A tryptophan on one of the target's strands is the most distinctive residue of this site, which spans strands and neighboring loops and mixes hydrophobic with charged side chains. The target is a DUF5655 domain-containing protein from Eubacteriales, possibly a single domain of it, and the binder is a 77-residue minibinder.

Target sequence: MMDTNGEIEQYLDKYSDEIREMFMEIRKTVVEAGLDRVEERMWAKLPSYYVNERFVRVIPFKDHINIEASTLVKFANDLTQYKITPKGMLQIYTSQQIPKEILALVFKETFFG

Starting binder sequence: QNLFEANSDYDLQMLEERLDYLRKRYPDFFKELGLEKSFSGAKFKASSSQIKRFREILKEYGFPDDLIELLVKRLFQ

In silico complex, binder last:
């Protein structure tokens, strides 16, 4: 992720180090799941990751990160300790571990399934 | 409608992009609220549970709380 890396770093300046670290870990997972095909864009000032028209959105807050991916509900049984909205928004709080292995499957399914 | 013009702390294009996306993502719900098209300036009567859901959806997409309350005040009776 080249040209938008500085833009993402500036966007994250208003968040805690803890949120920034969580965000970067999730971002790495998104990019790896999309192989070399991911385009990172700020859509309406929200970090977004595209493979063609399919997308993952990663939205930081003060104490949690929301992840939007259309296929999250297919993996709900593997994510029972997290809140998932009916339309596929996952919330991960700073007190929680990031479920990287499950997220990688979600992101691959969203981009390629 | 001048919902966004009085507040210089908000990027109006960014907010309108998010709202347009949400209308497409939650079309039946936005239709229930009278918001399926651009805002007309007339306030819509919504139940407290509808307003609560509207707040929750906007919060999930990173709308600041003060903007959400401004929108609720301007859009609903």
């Amino acid at each position: 992720m080249m040209d938008t890396n500085g833009e993402i770093e500036q966007y994250l300046d208003k968040y805690s180090d803890e949120i920034r670290e969580m965000f970067m870990e999730i971002r790495k997972t998104v990019v790896e799941a999309g192989l070399d095909r991911v385009e990172e864009r700020m859509w309406a000032k929200l970090p977004s990751y595209y493979v063609n028209e399919r997308f993952v959105r990663v939205i930081p807050f003060k104490d949690h990160i929301n992840i939007e991916a259309s296929t999250l509900v297919k993996f709900a049984n593997d994510l029972t300790q997290y809140k998932i909205t009916p339309k596929g928004m996952l919330q991960i709080y700073t007190s929680q571990q990031i479920p990287k292995e499950i997220l990688a499957l979600v992101f691959k399914e969203t981009f390629f399934g | 409608q001048n919902l966004f013009e009085a507040n210089s702390d908000y990027d109006l294009q960014m907010l309108e992009e998010r709202l347009d996306y949400l209308r497409k993502r939650y079309p039946d719900f936005f239709k229930e609220l009278g918001l399926e098209k651009s805002f007309s300036g007339a306030k819509f009567k919504a139940s407290s549970s509808q307003i609560k859901r509207f707040r929750e959806i906007l919060k999930e997409y990173g709308f600041p709380d003060d903007l959400i309350e401004l929108l609720v005040k301007r859009l609903f009776q």

All structures and outcomes here are computed, and none has been confirmed by experiment. Each variant is built on the current lead, initially the starting binder, and compared with it. Substitutions are always in the binder.

## Variant 1: position 21

Tyrosine 21, in helix 1, is changed to phenylalanine. The tyrosine rests against the target's Trp43 and Phe55 and hydrogen-bonds to its Glu68. The substitution is predicted to reduce affinity and is not retained. No reliable placement of the binder emerges. Phenylalanine keeps the ring but lacks the hydroxyl, suggesting that the bond to Glu68 matters.

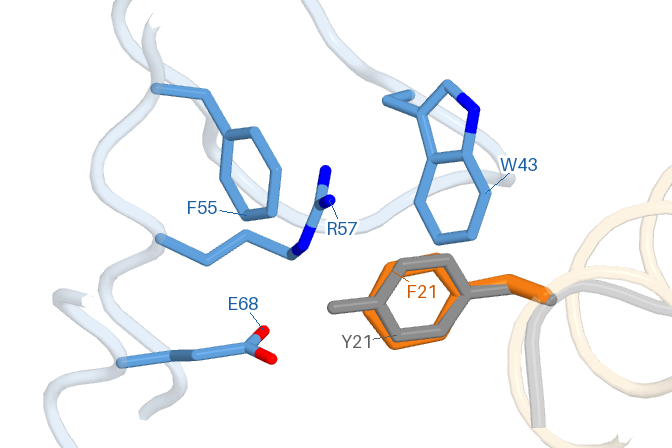
Tyrosine 21 (gray) to phenylalanine (orange), with the target's Trp43, Phe55, Arg57 and Glu68 (blue). Dashes in these pictures mark polar contacts in a single prediction; only those that persist from model to model count as bonds in the text.

## Variant 2: position 60

Glutamate 60, in helix 3, is changed to lysine. The glutamate lies against the target's Thr85, and its backbone hydrogen-bonds to the target's Asn66. Predicted affinity falls sharply, and the lead stands. The complex is too uncertain to assign contacts, but a positive charge may be unwelcome near the target's Lys87.

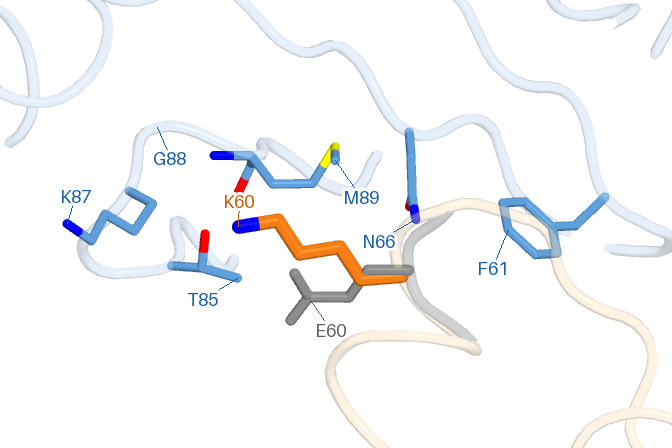
Glutamate 60 to lysine, overlaid on the earlier pose, with the target's Asn66, Thr85, Lys87 and Met89.

## Variant 3: positions 59 and 61

In helix 3, lysine 59 is changed to methionine and tyrosine 61 to valine. The lysine only grazes the target's Phe61, while the tyrosine contacts the target's Met89 and Glu68, hydrogen-bonding to the latter. The predicted binding outlook is negative, and both are dropped. The binding mode is unresolved. Losing the tyrosine's ring and hydroxyl is a plausible cause, though the effects cannot be separated.

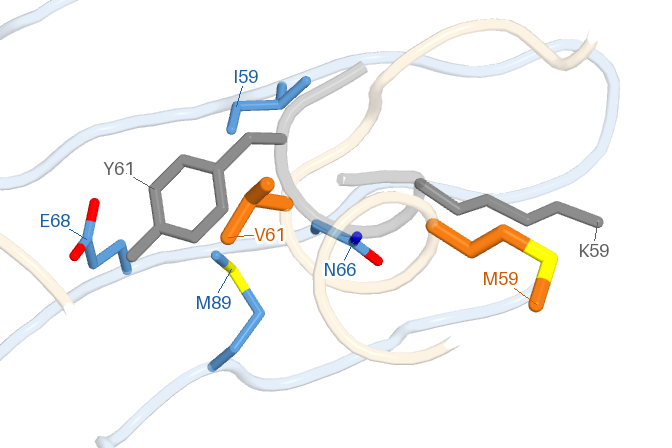
Tyrosine 61 to valine and lysine 59 to methionine, overlaid on the earlier pose, with the target's Ile59, Asn66, Glu68 and Met89.

## Variant 4: positions 25 and 62

Arginine 25, in helix 1, is changed to lysine, and glycine 62, in a loop, to alanine. The arginine forms a salt bridge with the target's Glu68 and hydrogen-bonds to the backbone of its Lys87, close to that residue's like charge. The glycine hardly reaches the target's Ile59 and Phe61.

The pair appears to help predicted binding greatly, and this variant becomes the current lead. Lys25 keeps both interactions and adds a hydrogen bond from its own backbone to Lys87, while the close approach of like charges disappears. Ala62 sets its methyl group against Phe61. Less repulsion, better packing or both may explain the gain.

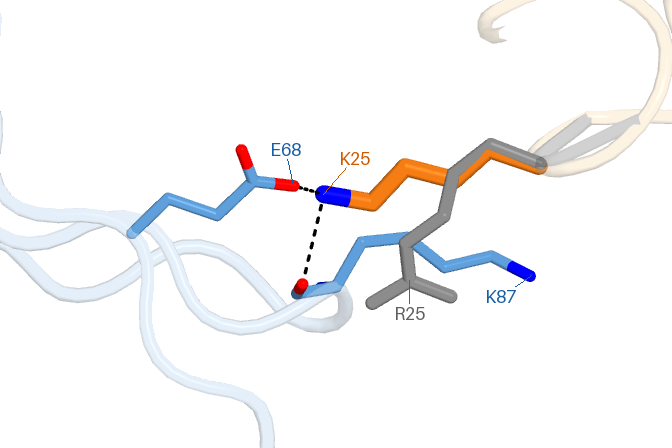
Arginine 25 to lysine, with the target's Glu68 and Lys87.

## Variant 5: positions 7 and 35

Asparagine 7 is changed to proline and leucine 35 to phenylalanine. Both sit in loops without lasting target contact. This variant is computed to be strongly affinity-reducing and is discarded. Its position on the target is uncertain, and the contacts offer no explanation; the binder's own fold may be disturbed.

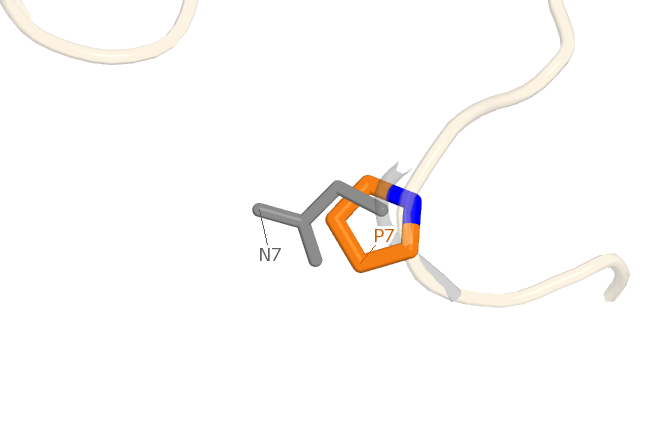
Asparagine 7 to proline, overlaid on the earlier pose, with no target residue near enough to draw.

## Variant 6: positions 14 and 60

Methionine 14, in helix 1, is changed to tyrosine, and glutamate 60 to serine. The methionine lies against the target's Ala44 and Lys45. The glutamate now touches the target's Met89 and retains its backbone bond to Asn66. Expected affinity drops steeply, so neither is kept. No dependable complex results. A rigid ring may fit the target's loop less well than flexible methionine, or serine may be too short to reach Met89.

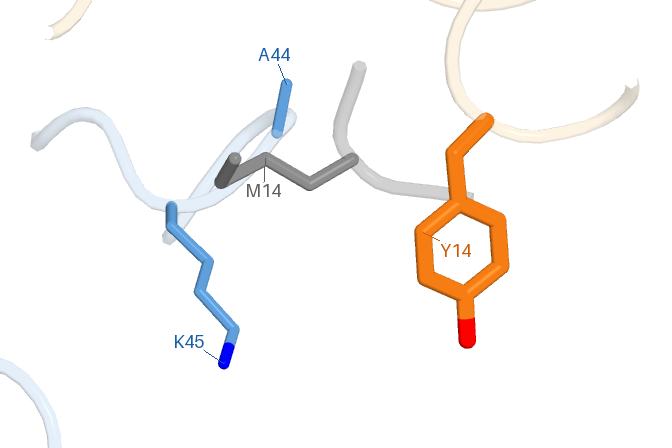
Methionine 14 to tyrosine, overlaid on the earlier pose, with the target's Ala44 and Lys45.

## Variant 7: positions 11 and 21

Aspartate 11, in a loop, is changed to tyrosine, and tyrosine 21 to lysine. The aspartate forms a salt bridge with the target's Lys45, and the tyrosine spans the target's Trp43, Phe55 and Glu68. The modelled outlook for binding is strongly negative, and the lead is unchanged. The binder finds no clear placement. Losing either the charge pair or the phenolic side chain could be responsible.

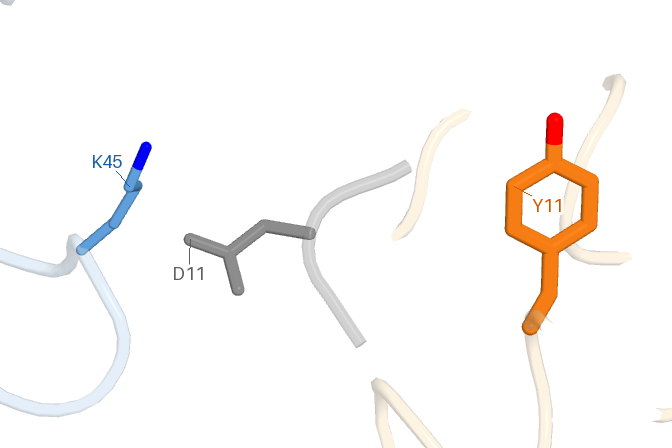
Aspartate 11 to tyrosine, overlaid on the earlier pose, with the target's Lys45.

## Variant 8: positions 25 and 62

Lysine 25 is changed to phenylalanine and alanine 62 to valine. The lysine engages the target's Glu68 and Lys87, and the alanine its Phe61. Together they seem to hurt predicted binding severely and are set aside. The new contacts cannot be established. Phenylalanine cannot form the salt bridge, and branched valine may crowd a space suited to a methyl group.

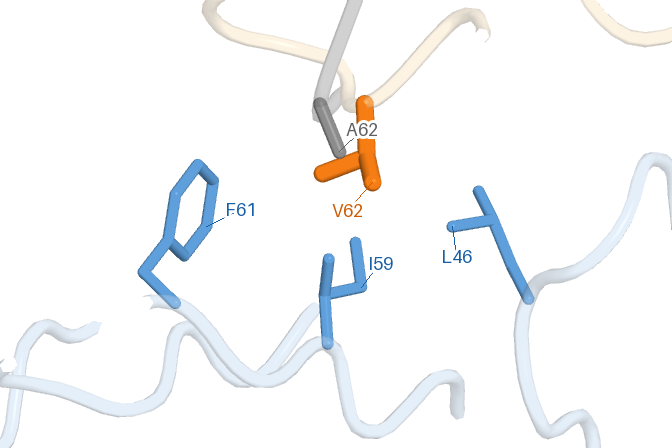
Alanine 62 to valine, with the target's Leu46, Ile59 and Phe61.

## Variant 9: positions 17 and 60

Glutamate 17, in helix 1, is changed to glutamine, and glutamate 60 to leucine. Glu17 touches the target's Ala44 and hydrogen-bonds to its backbone, while Glu60 meets the target's Asn66 and Met89. The variant is predicted to lower affinity greatly and is not adopted. Its pose is unreliable. Each substitution removes a negative charge facing a lysine-bearing target loop, which may contribute.

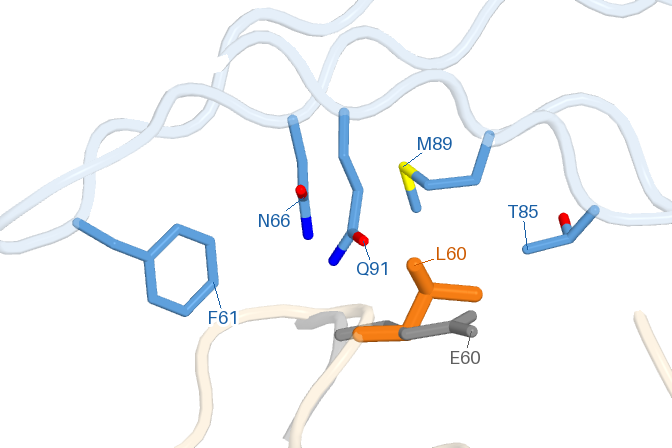
Glutamate 60 to leucine, overlaid on the earlier pose, with the target's Phe61, Asn66, Thr85 and Met89.

## Variant 10: positions 3 and 57

Leucine 3, in a loop, is changed to proline, and isoleucine 57, in helix 3, to leucine. Neither original residue makes consistent target contact. Predicted affinity climbs, and both pass into the current lead.

Pro3 stays clear of the target, whereas Leu57 settles against its Lys87. The binder's Tyr26 gains a hydrogen bond to the Lys87 backbone as Lys25 loses one, and Glu60 now touches and hydrogen-bonds to the target's Thr85. Leucine may fit the lysine's hydrocarbon stem better, although a contribution from proline cannot be excluded.

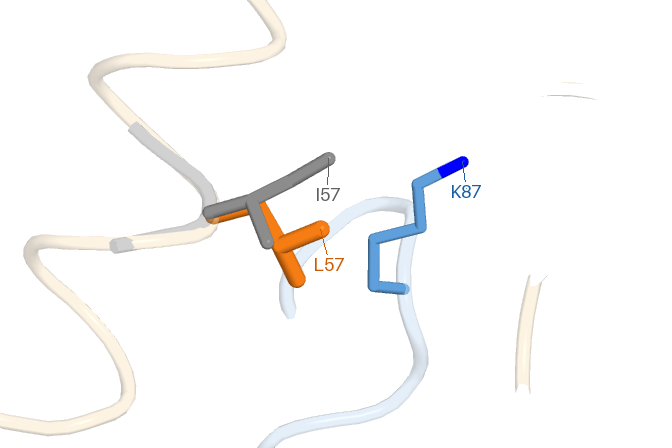
Isoleucine 57 to leucine, with the target's Lys87.

## Variant 11: positions 18 and 57

Arginine 18, in helix 1, is changed to lysine, and leucine 57 to phenylalanine. The arginine lies along the target's Trp43, Ala44 and Leu46 and hydrogen-bonds to the Ala44 backbone. The leucine touches the target's Lys87. The computed binding outlook is much poorer, and the pair is dropped. No convincing arrangement emerges. Lysine keeps the charge but lacks arginine's flat guanidinium group, and phenylalanine may be too bulky.

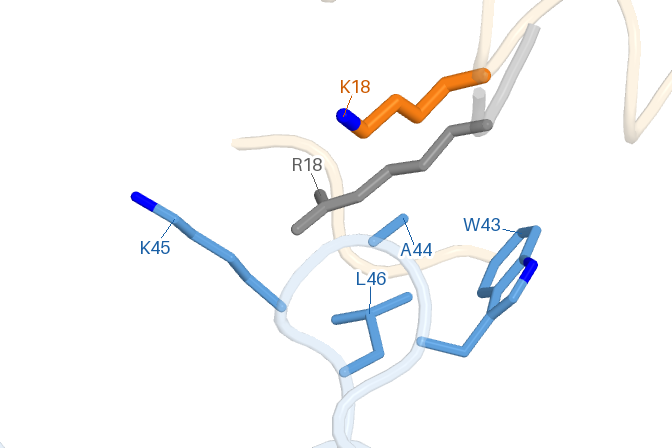
Arginine 18 to lysine, overlaid on the earlier pose, with the target's Trp43, Ala44, Lys45 and Leu46.

## Variant 12: positions 60 and 61

Glutamate 60 is changed to aspartate and tyrosine 61 to serine. The glutamate contacts the target's Asn66, Thr85 and Met89, and the tyrosine its Glu68 and Met89. The pair appears to weaken predicted binding considerably, and the lead stands. The interface is unresolved. The carboxylate and hydroxyl survive on shorter side chains, so lost reach and packing are likely factors.

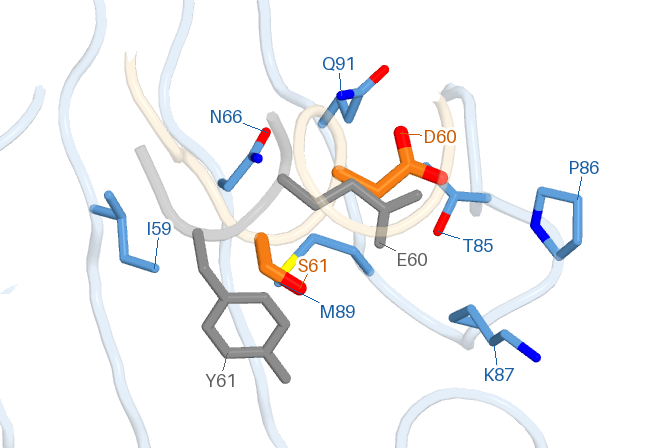
Glutamate 60 to aspartate and tyrosine 61 to serine, overlaid on the earlier pose, with the target's Asn66, Thr85, Lys87 and Met89.

## Variant 13: positions 17 and 57

Glutamate 17 is changed to tyrosine and leucine 57 to aspartate. These residues rest on the target's Ala44 and Lys87, respectively. The variant is modelled as strongly affinity-reducing and goes no further. Its contacts remain uncertain. Aspartate might pair with Lys87 but gives up hydrophobic packing, and position 17 again loses its charge; either could matter.

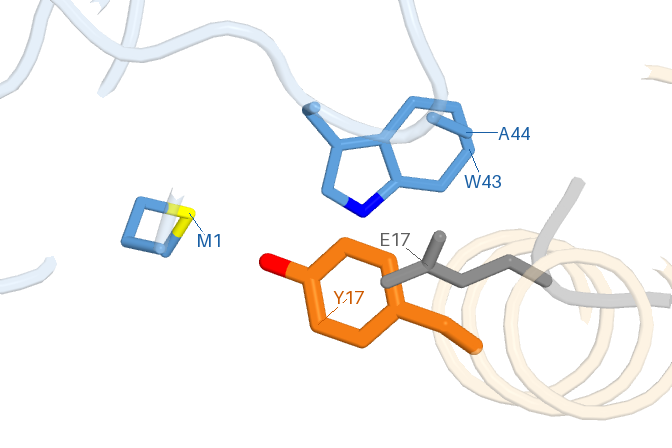
Glutamate 17 to tyrosine, with the target's Met1, Trp43 and Ala44.

## Variant 14: position 53

Arginine 53, in helix 3, is changed to glutamate. The arginine has no persistent target contact. Expected affinity rises, and the variant becomes the current lead. Glu53 forms a salt bridge with the target's Lys87. As this is the only substitution, the gain probably comes from placing a complementary charge beside that lysine while Leu57 remains against it.

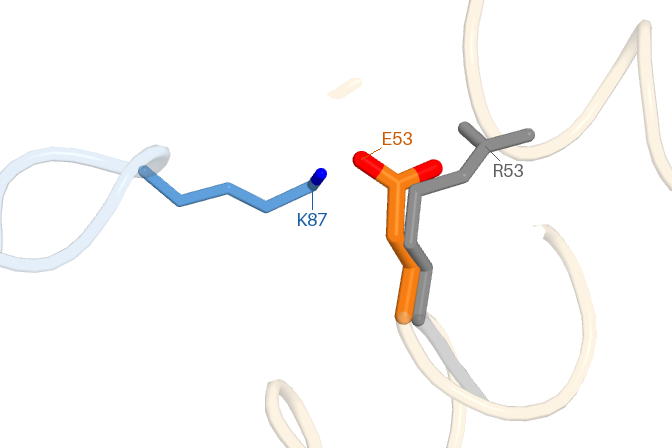
Arginine 53 to glutamate, with the target's Lys87.

## Variant 15: positions 6 and 71

Alanine 6, in a loop, is changed to phenylalanine, and leucine 71, in helix 4, to isoleucine. Neither has regular target contact. The predicted binding outlook is neutral, and the lead is kept. The new side chains also stay off the target, which probably explains the indifference.

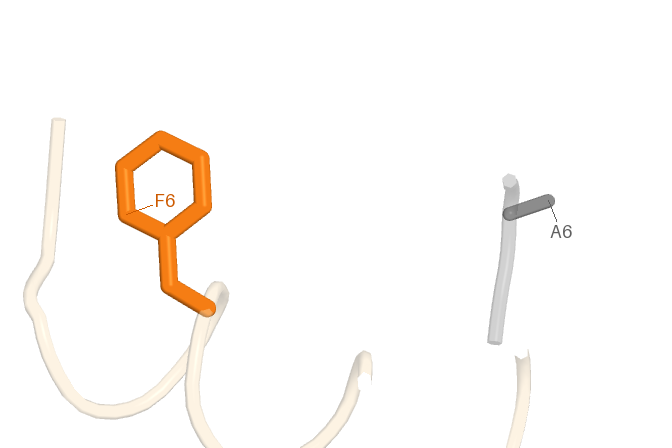
Alanine 6 to phenylalanine, with the earlier binder overlaid on the new pose and no target residue near enough to draw.

## Variant 16: positions 48 and 70

Serine 48, in helix 3, is changed to proline, and leucine 70, in helix 4, to lysine. Both lie outside the interface. The pair seems neutral for predicted binding and is not carried forward. Neither replacement engages the target, and the proline, which can disrupt a helix, is apparently tolerated.

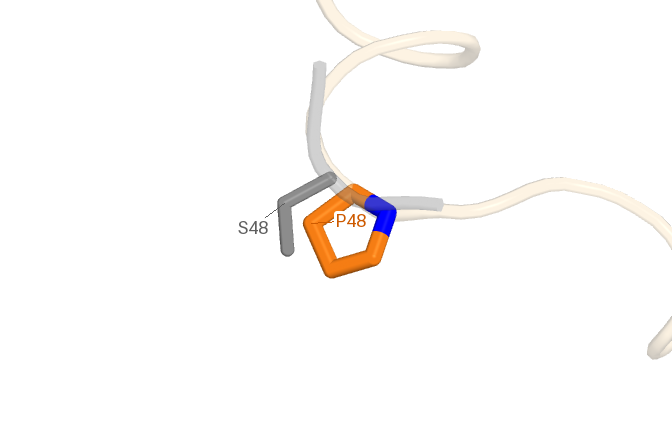
Serine 48 to proline, with no target residue near enough to draw.

## Variant 17: positions 13 and 42

Glutamine 13, in helix 1, is changed to glutamate, and alanine 42, in a loop, to lysine. Neither steadily touches the target. The variant is predicted to be affinity-neutral, leaving the lead in place. Neither new charge finds a target partner, the likely reason for the lack of effect.

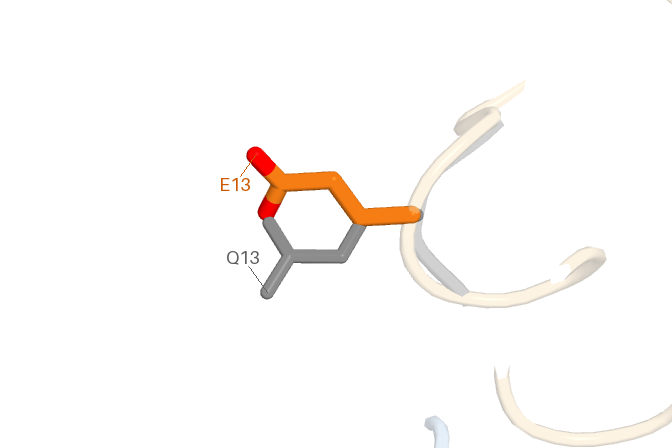
Glutamine 13 to glutamate, with no target residue near enough to draw.

## Final design and site preferences

Variant 14 is the best design overall, with a confidently modelled interface and much better predicted binding than the start. It carries Pro3, Lys25, Glu53, Leu57 and Ala62.

Final binder sequence: QNPFEANSDYDLQMLEERLDYLRKKYPDFFKELGLEKSFSGAKFKASSSQIKEFRELLKEYAFPDDLIELLVKRLFQ

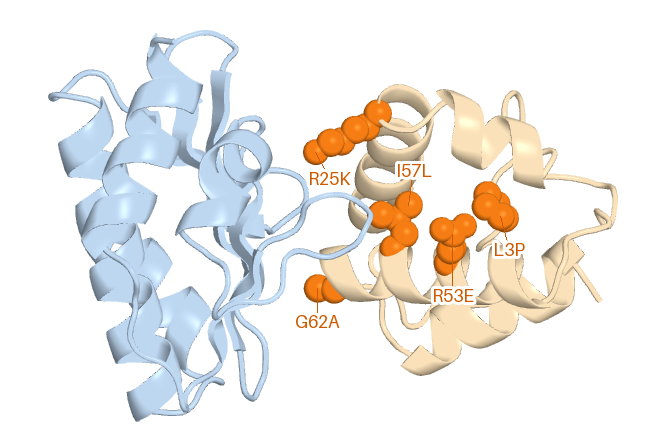
The final complex, with the target in pale blue, the binder in pale orange and side chains that differ from the start as orange spheres.

The predictions favor surrounding the target's Glu68 with hydrogen bonds from the binder's Tyr21 and Tyr61 and a salt bridge from Lys25. The tyrosine rings also cover the target's Trp43, Phe55 and Met89. At the target's Lys87, they favor an acid at binder position 53 alongside packing from Tyr26, Phe29 and Leu57, with Tyr26 also bonding to the target's backbone.

The modelled interface further relies on the binder's Glu60 reaching the target's Thr85, and on a small Ala62 against its Phe61. The target's stretch from Trp43 to Leu46 is met by the binder's Arg18, Met14 and Glu17, with Asp11 pairing with Lys45.

Single substitutions give the clearest guidance: the predictions favor keeping the hydroxyl at 21, avoiding lysine at 60 and choosing glutamate over arginine at 53. Paired substitutions argue more tentatively against shortening 60 or 61, removing charge at 11, 17 or 25, replacing Arg18, or adding bulk at 14, 57 or 62. Substitutions that stay away from the interface mostly leave predicted binding unchanged, though the result at positions 7 and 35 shows that they can be costly.